The starting design is a 64-residue minibinder that lies against a YbjN domain-containing protein from Myxococcota, using its second and third helices and its C-terminal loop.

The target sequence, which may be one domain of the protein, is: MPTWAEVQEYARSKYKLAEDKENSFKLVFEYQNKRLQAVIVSRFEAMNREWCDFASAACRLNQMNPEVALRKNFDFAVGGLALDREIYVVRYSVQMATMDMEEFELPLHVVASTADKIEQEFAAADDF

The starting binder is: MKSVAEQYREAVDKAASTGDQDDNINILVLAMTTPKKEDRREQQRIFFENAERLAKHFAFPIPN

Predicted complex (target, then binder):
């Protein structure tokens, strides 16, 4: 099981971080068509445990009906859709004590790909 | 009967050829949710070995 410092140092050693703060850092994914998708990796404490959170913004509140968002949430096998202020965010949390660093990149890809899929679906559908 | 690894290679081949975002998400979710850790390690190896083929449809984090 890693410490947060080890998670953060691993990311620093392998990736260019768009943001790097005490309890969070930001990775950017780039697609061939020049689209970008950011993932924020954060440390937090809850339920007397330390957690690593993976989050990627999908779209704005006015781009997807909340009922549709809740119905989509029912279909997620991994992760979930949450509303952070006026932004829908795809997020996935893992307890630091059970985290496997060999599998660190998979949550990144899942939240990034899922958020990008939702963005493409609702940004295009909401263009006018 | 196909092994877990062979089934995963077929799923990766499908994602690489179609570029369908559902196929892309499927191969990620399979690698996260397959019960045996050794199978997940092999799936991750297969995924990253095919990164150049997948890069047409997948984004990857910018390396340092």
């Amino acid at each position: 099981m890693p410490t947060w410092a080890e998670v953060q140092e691993y990311a620093r050693s392998k990736y260019k971080l768009a943001e790097d703060k005490e309890n969070s850092f930001k990775l950017v994914f780039e697609y061939q068509n020049k689209r970008l998708q950011a993932v924020i990796v954060s440390r937090f404490e809850a339920m007397n445990r330390e957690w690593c959170d993976f989050a990627s913004a999908a779209c704005r509140l006015n781009q997807m009906n909340p009922e549709v968002a809740l119905r989509k949430n029912f279909d997620f096998a991994v992760g979930g859709l949450a509303l952070d202020r006026e932004i829908y965010v795809v997020r996935y949390s893992v307890q630091m004590a059970t985290m496997d660093m060999e599998e660190f990149e998979l949550p990144l890809h899942v939240v990034a790909s899922t958020a990008d899929k939702i963005e493409q679906e609702f940004a295009a559908a909401d263009d006018f | 009967m196909k092994s877990v690894a062979e089934q995963y290679r077929e799923a990766v081949d499908k994602a690489a050829s179609t570029g369908d975002q559902d196929d892309n998400i499927n191969i990620l979710v399979l690698a996260m949710t397959t019960p045996k850790k050794e199978d997940r390690r092999e799936q991750q190896r297969i995924f990253f070995e095919n990164a150049e083929r997948l890069a047409k449809h997948f984004a990857f984090p910018i390396p340092n």

On binder helix 2, Leu28, Val29 and Met32 cover a largely hydrophobic target patch that includes Val78, Leu106 and Val110. On helix 3, Lys37, Arg40 and Arg41 pair with the target's Asp100, Glu103 and Glu102, respectively. The binder's loop, from Ala59 to Asn64, follows the target strand around Phe29 and reaches the target's Tyr15.

All structures and binding effects here, however plausible, are computed rather than measured. Each candidate adds swaps to the reference, the best binder so far, and is compared with it.

Is binding to the target enhanced by N24Y/A55S? Yes, it is predicted to be greatly enhanced. On helix 2, Asn24 has no lasting contact, whereas Tyr24 hydrogen-bonds to target His109 and rests against Ser113. On helix 3, Ser55 gives up the backbone hydrogen bond from Ala55 to target Gln32. The binder's Phe47 and Phe48 also settle onto target Leu106 as Ala31 leaves it. Tyrosine's longer reach is a plausible cause, but the swaps are not tested separately. Both carry forward in the new reference.

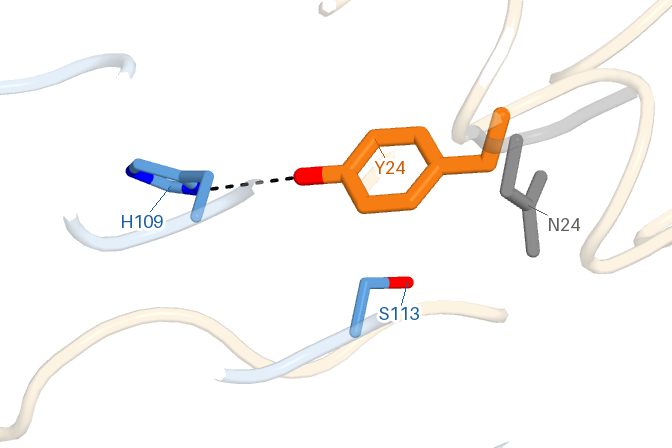
N24Y is shown with the old side chain in gray, the new one in orange, and target His109 and Ser113 in blue. Here and below, any dashes link polar atoms that lie close in one sampled model; a bond that most other predictions lack is treated as absent in the text.

Is the effect of Q44A on affinity positive, negative, or null? Negative, by prediction. Gln44 on helix 3 leans against target Leu106, while alanine only grazes Leu106 and Glu102. A methyl group is probably too short to fill this space.

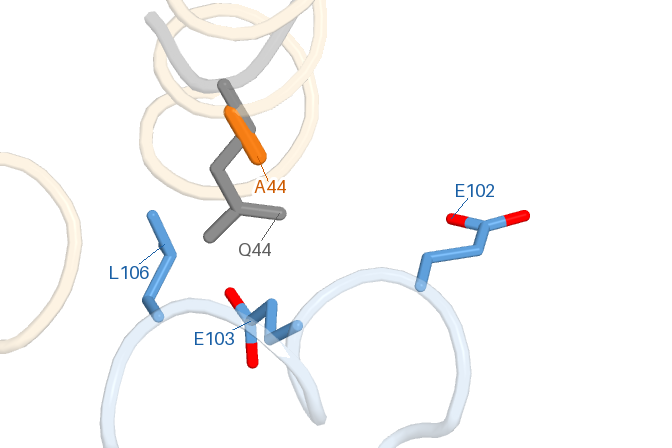
Q44A is shown beside target Glu102, Glu103 and Leu106.

Does R41K/P63T compromise binding relative to the reference? No, its predicted binding is about the same. Lys41 keeps the salt bridges that Arg41 makes from helix 3 to target Asp100 and Glu102, suggesting that either positive side chain can serve. In the loop, Thr63 sits more closely against target Tyr15 than proline does, but binder Asn64 trades its own packing there for hydrogen bonds to the target backbone. Neither swap is kept.

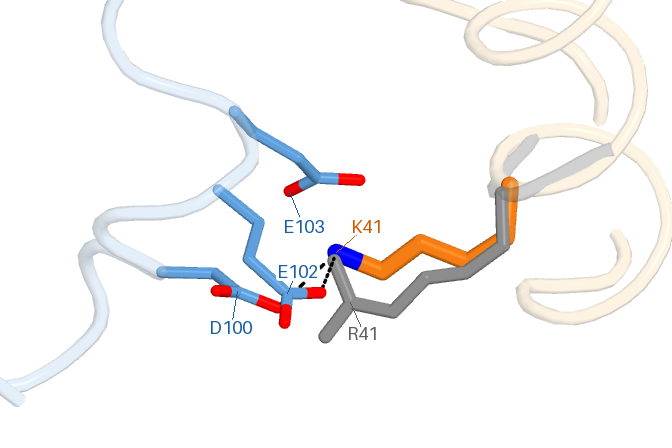
R41K is shown with target Asp100, Glu102 and Glu103.

Does the I62R candidate enhance binding? No, modelled binding is diminished. In the loop, Ile62 makes backbone hydrogen bonds with target Lys16 and Val28 and nestles against both, as well as Glu30. Arginine retains only the Lys16 contacts. Isoleucine's beta-branched side chain favors an extended backbone, which may help the loop lie along the target strand.

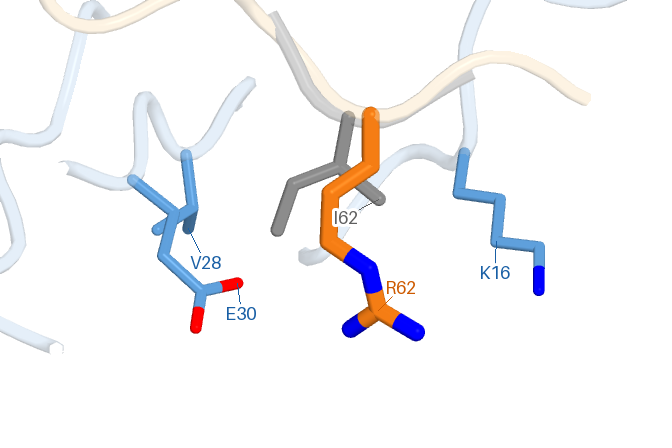
I62R is shown among target Lys16, Val28 and Glu30.

Is the effect of F48A/A59V positive, negative, or null? The computed effect on affinity is negative. Removing the Phe48 ring from helix 3 ends its contact with target Glu105 and Leu106, and binder Phe47 also leaves Leu106. In the loop, Val59 keeps alanine's contacts and adds target Ala112 and Asp116. The lost aromatic packing may outweigh those additions, though the pair does not isolate it.

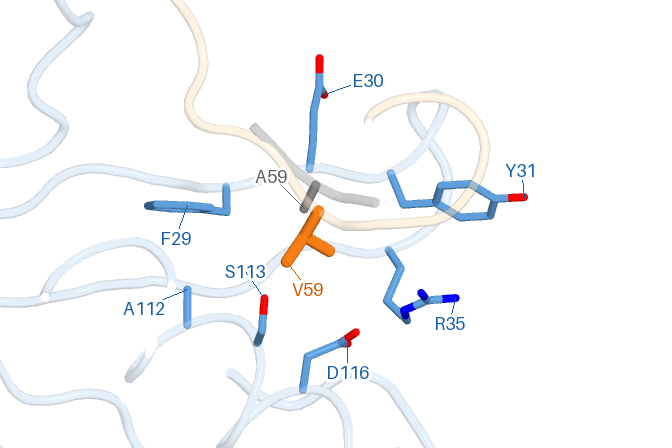
A59V is shown near target Phe29, Glu30, Tyr31, Ala112 and Asp116.

Does I25V/F60R compromise binding? Yes, it is predicted to. Ile25 on helix 2 rests on target Ser113, which the shorter valine hardly reaches. In the loop, Arg60 preserves the backbone hydrogen bond with target Glu30 but loses the contact of Phe60 with target His109. Each swap gives up packing, so either could be responsible.

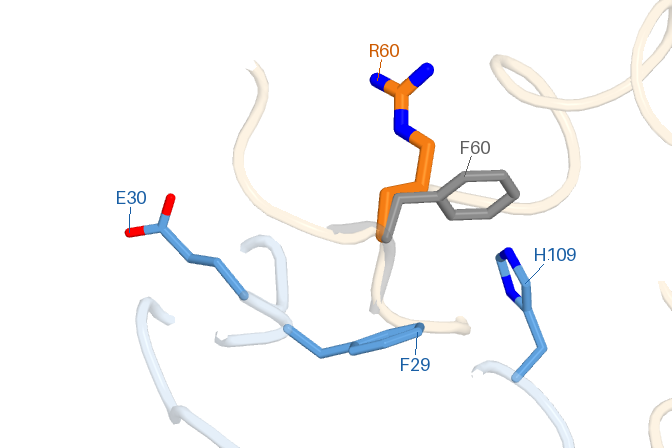
F60R is shown with target Phe29, Glu30 and His109.

Is binding enhanced by P61V? No, it is predicted to be sharply diminished. The loop's Pro61 sits against target Tyr15 and Phe29. Valine keeps both and adds target Leu27, so the contacts do not explain the drop. Proline's ring restricts the backbone and may hold the loop in a shape that fits the target.

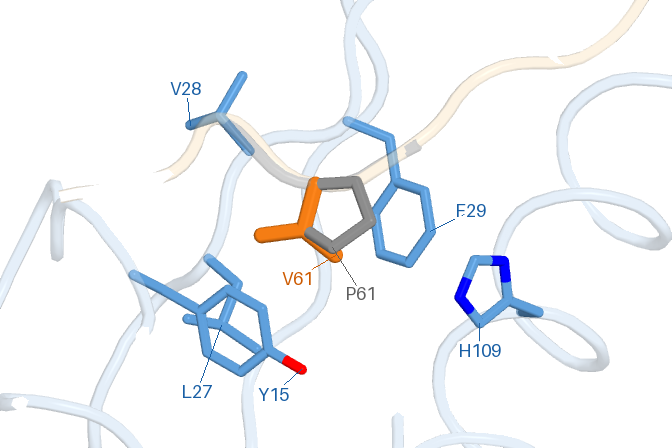
P61V is shown beside target Tyr15, Leu27 and Phe29.

Is the effect of R41G/P61I on affinity positive, negative, or null? Strongly negative, as modelled. Glycine removes the salt bridges from Arg41 to target Asp100 and Glu102, and binder Phe47 loses target His109. Ile61 keeps proline's partners and also reaches target Leu27 and Leu108. Lost charge pairing, a helix loosened by glycine and a loop without its proline could all contribute.

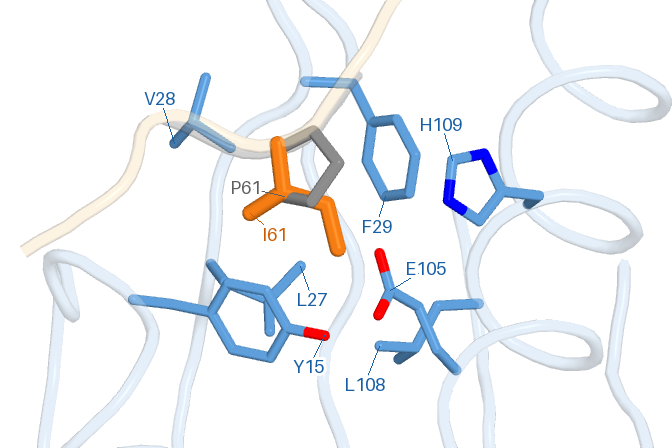
P61I is shown with target Tyr15, Leu27, Phe29 and Leu108.

Does H57R/I62M compromise binding relative to the reference? Yes, predicted binding suffers badly. Position 57 on helix 3 stays at the margin, with histidine brushing target Tyr31 and arginine brushing Gln32. Met62 keeps the backbone hydrogen bonds but no longer packs against target Lys16, and binder Arg41 loses its salt bridge to target Glu102. This candidate alone cannot apportion the loss between the swaps.

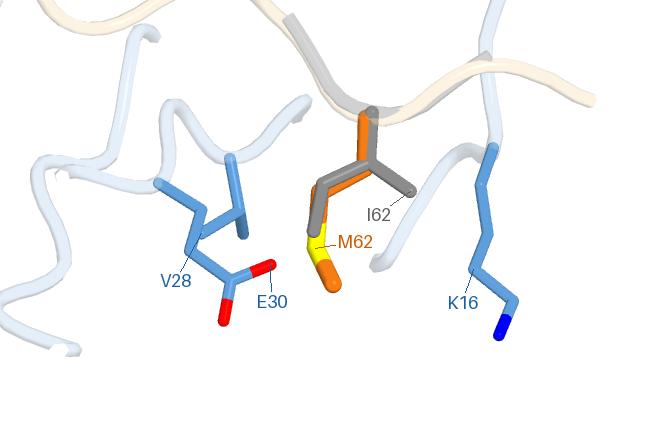
I62M is shown beside target Lys16, Val28 and Glu30.

Does P61L enhance binding to the target? No, computed binding is much diminished. Leucine keeps target Tyr15 and Phe29 and adds Leu27, while binder Phe48 comes off target Leu106. Valine, isoleucine and leucine all touch more of the target than Pro61 does, yet all appear in much poorer candidates. This supports the inference that proline's backbone constraint matters more than added hydrophobic surface.

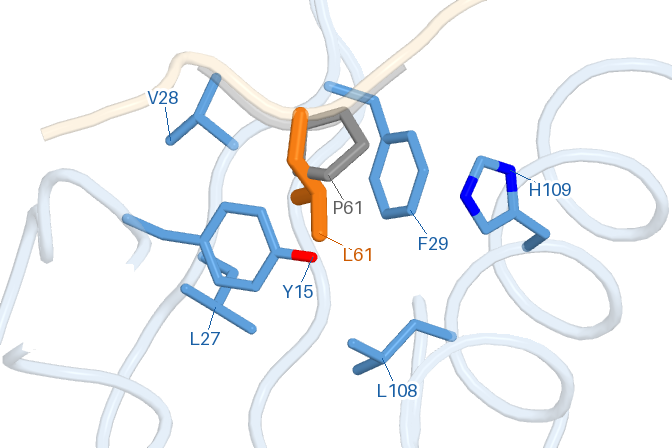
P61L is shown near target Tyr15, Leu27 and Phe29.

Is the effect of I62M alone positive, negative, or null? The expected effect on affinity is negative. Methionine retains the backbone bonds to target Lys16 and Val28, but its packing shrinks to Val28, leaving Lys16 and Glu30. A flexible, unbranched chain seems to fit less well than isoleucine. The loss is smaller than with H57R/I62M, suggesting that H57R adds a cost there despite its marginal contact.

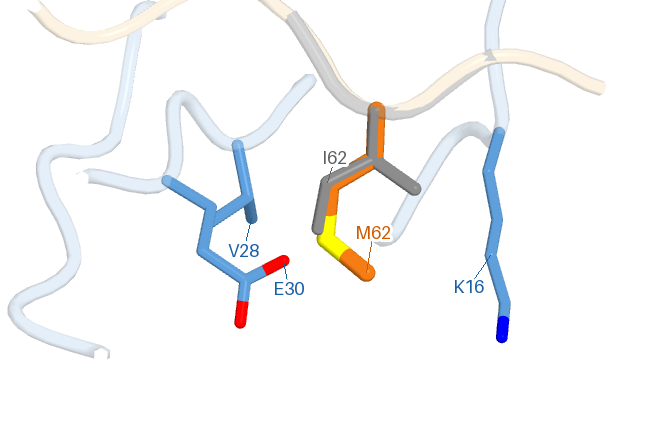
I62M is shown with target Lys16, Val28 and Glu30.

Does A59V/N64F compromise binding? Yes, severely in the prediction. Val59 again adds contact with target Ala112. At the binder's end, Phe64 keeps asparagine's contacts with target Lys14 and Tyr15 but loses the hydrogen bond to the backbone of Arg12. Replacing a polar amide with a hydrophobic ring may be the cost, although valine, untested alone, cannot be cleared.

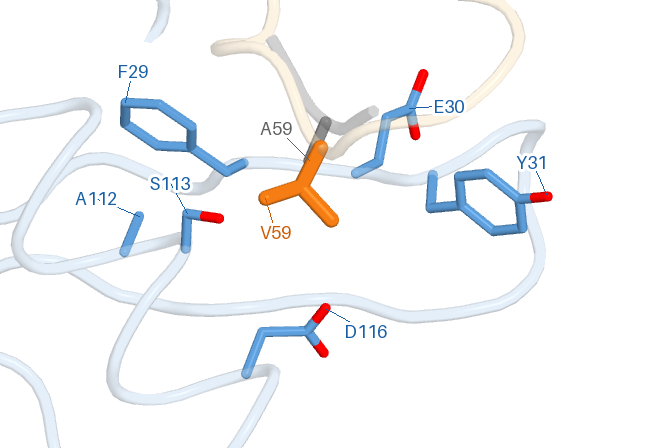
A59V is shown beside target Phe29, Glu30, Tyr31 and Ala112.

Is binding enhanced by A59P? No, predicted binding is essentially unaltered. Ala59 lies against target Phe29, Glu30 and Tyr31, and proline keeps the aromatic partners while losing Glu30. The loop apparently tolerates a constrained backbone here without benefiting from it. The reference keeps alanine.

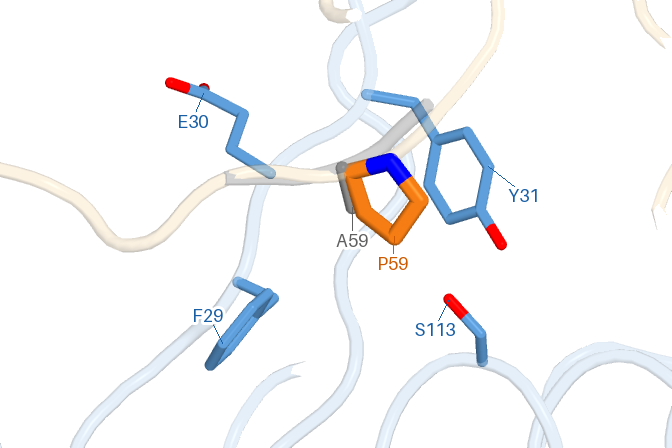
A59P is shown with target Phe29, Glu30 and Tyr31.

Is the effect of R40K/F60V on affinity positive, negative, or null? Markedly negative, as computed. Lys40 preserves the salt bridge from helix 3 to target Glu103, though binder Lys37 loses its bridge to target Asp100. Val60, like Arg60 earlier, keeps the backbone bond with target Glu30 but loses His109. The recurrence suggests that the Phe60 ring is useful, but each replacement comes with a second swap.

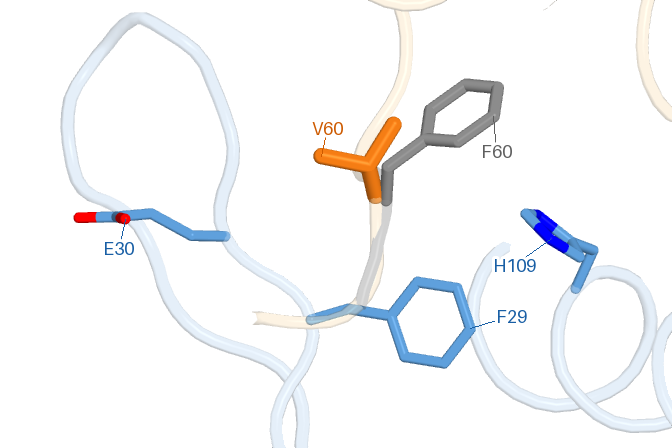
F60V is shown near target Phe29, Glu30 and His109.

Does L28T compromise binding relative to the reference? Yes, modelled binding weakens. Leu28 on helix 2 presses against target His109 and Val110, whereas threonine merely skims them and Leu106. Being shorter and more polar, it probably covers this largely hydrophobic patch less well.

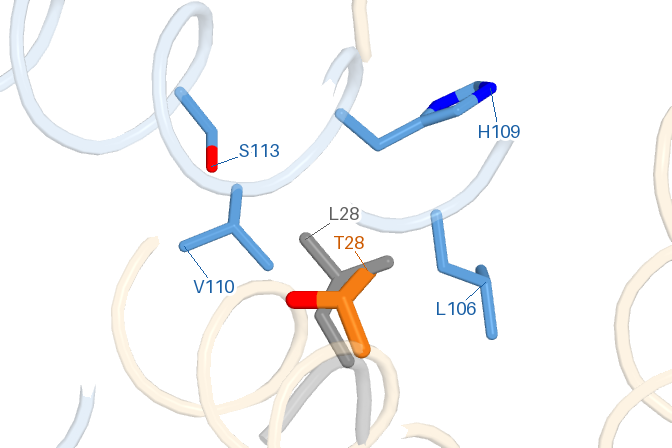
L28T is shown with target Leu106, His109 and Val110.

Does the A59L candidate enhance binding? No, binding is expected to stay much the same. Leucine keeps alanine's contacts with target Phe29, Glu30 and Tyr31 and extends to Asp116, while binder Lys56 gains a backbone hydrogen bond to target Tyr31. There seems to be room for a larger side chain but little reward for it, and the swap is not kept.

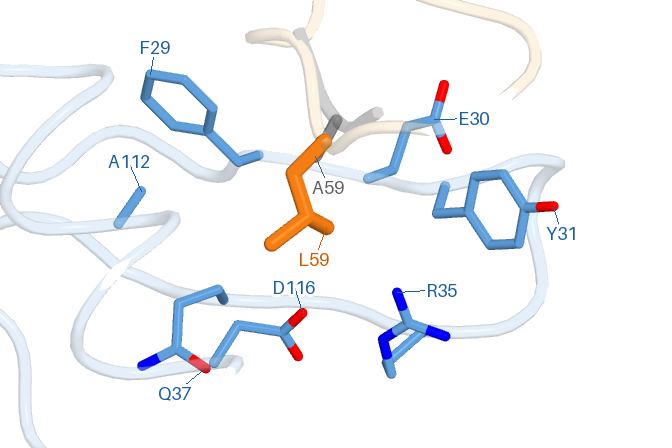
A59L is shown beside target Phe29, Glu30, Tyr31 and Asp116.

Is the effect of Q44R on affinity positive, negative, or null? Positive, by prediction. Arginine keeps glutamine's contact with target Leu106, lies along Glu102 and Glu103, forms salt bridges with both, and hydrogen-bonds to the Glu102 backbone. Its long aliphatic stem and charged tip seem well suited to the place where the hydrophobic patch meets the acidic loop, which also fits the loss with alanine. Q44R carries forward into the new reference.

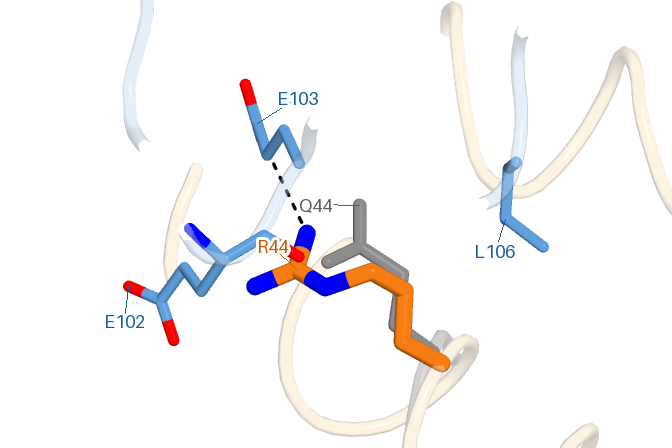
Q44R is shown with target Glu102, Glu103 and Leu106.

Does I62R/N64K compromise binding relative to this reference? Yes, predicted binding is weaker. Arg62 keeps its backbone bonds this time and forms a salt bridge with target Glu30, but loses isoleucine's packing against Lys16, Val28 and Glu30. Lys64 shifts its packing from target Lys14 to Ser13 and loses the hydrogen bond to the Arg12 backbone. The new charge pair apparently does not repay what the swaps together give up, and neither is kept.

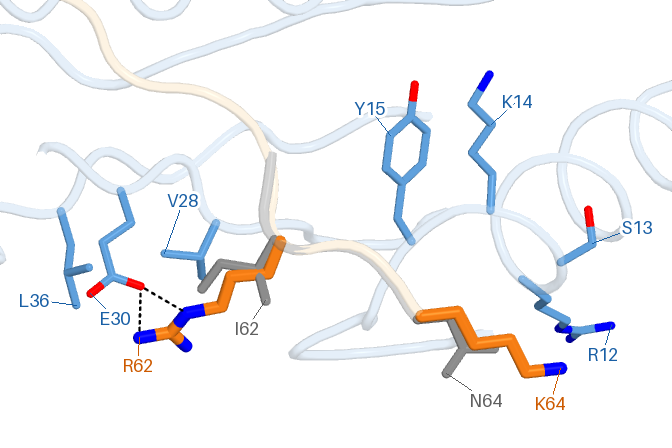
I62R/N64K is shown with target Arg12, Ser13, Lys14, Tyr15, Val28 and Glu30.

The best design overall carries N24Y/A55S/Q44R. It is predicted to bind far better than the start, and its interface is modelled with confidence.

Its sequence is: MKSVAEQYREAVDKAASTGDQDDYINILVLAMTTPKKEDRREQRRIFFENAERLSKHFAFPIPN

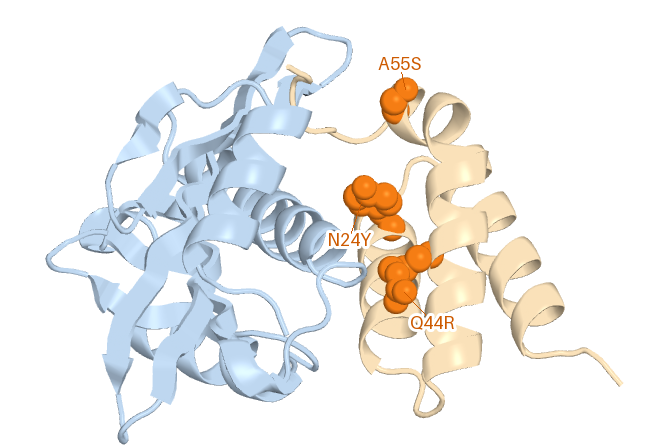
The whole final complex is shown with the target in pale blue, the binder in pale orange, and the side chains that differ from the start as orange spheres.

The predictions favor a binder that covers the target surface from Leu106 to Ser113 with substantial hydrophobic and aromatic side chains. Binder Ile25, Leu28, Met32, Phe47 and Phe48 provide that cover, and Tyr24 adds a hydrogen bond to target His109, though its benefit is not separated from that of Ser55. Facing the target's Asp100, Glu102 and Glu103, the predictions favor long, positive side chains at binder positions 37, 40, 41 and 44, with the most direct evidence for Arg44.

In the binder's loop, they favor backbone pairing with the target strand, a rigid Pro61 and a branched Ile62, and less certainly an aromatic Phe60 and a polar Asn64. Position 59 accepts alanine, proline or leucine about equally. The changes to avoid are shortening the side chains at binder positions 28 and 44, exchanging Pro61 for a bulkier hydrophobic residue, and putting a long, flexible chain at 62, even when the replacement makes new contacts.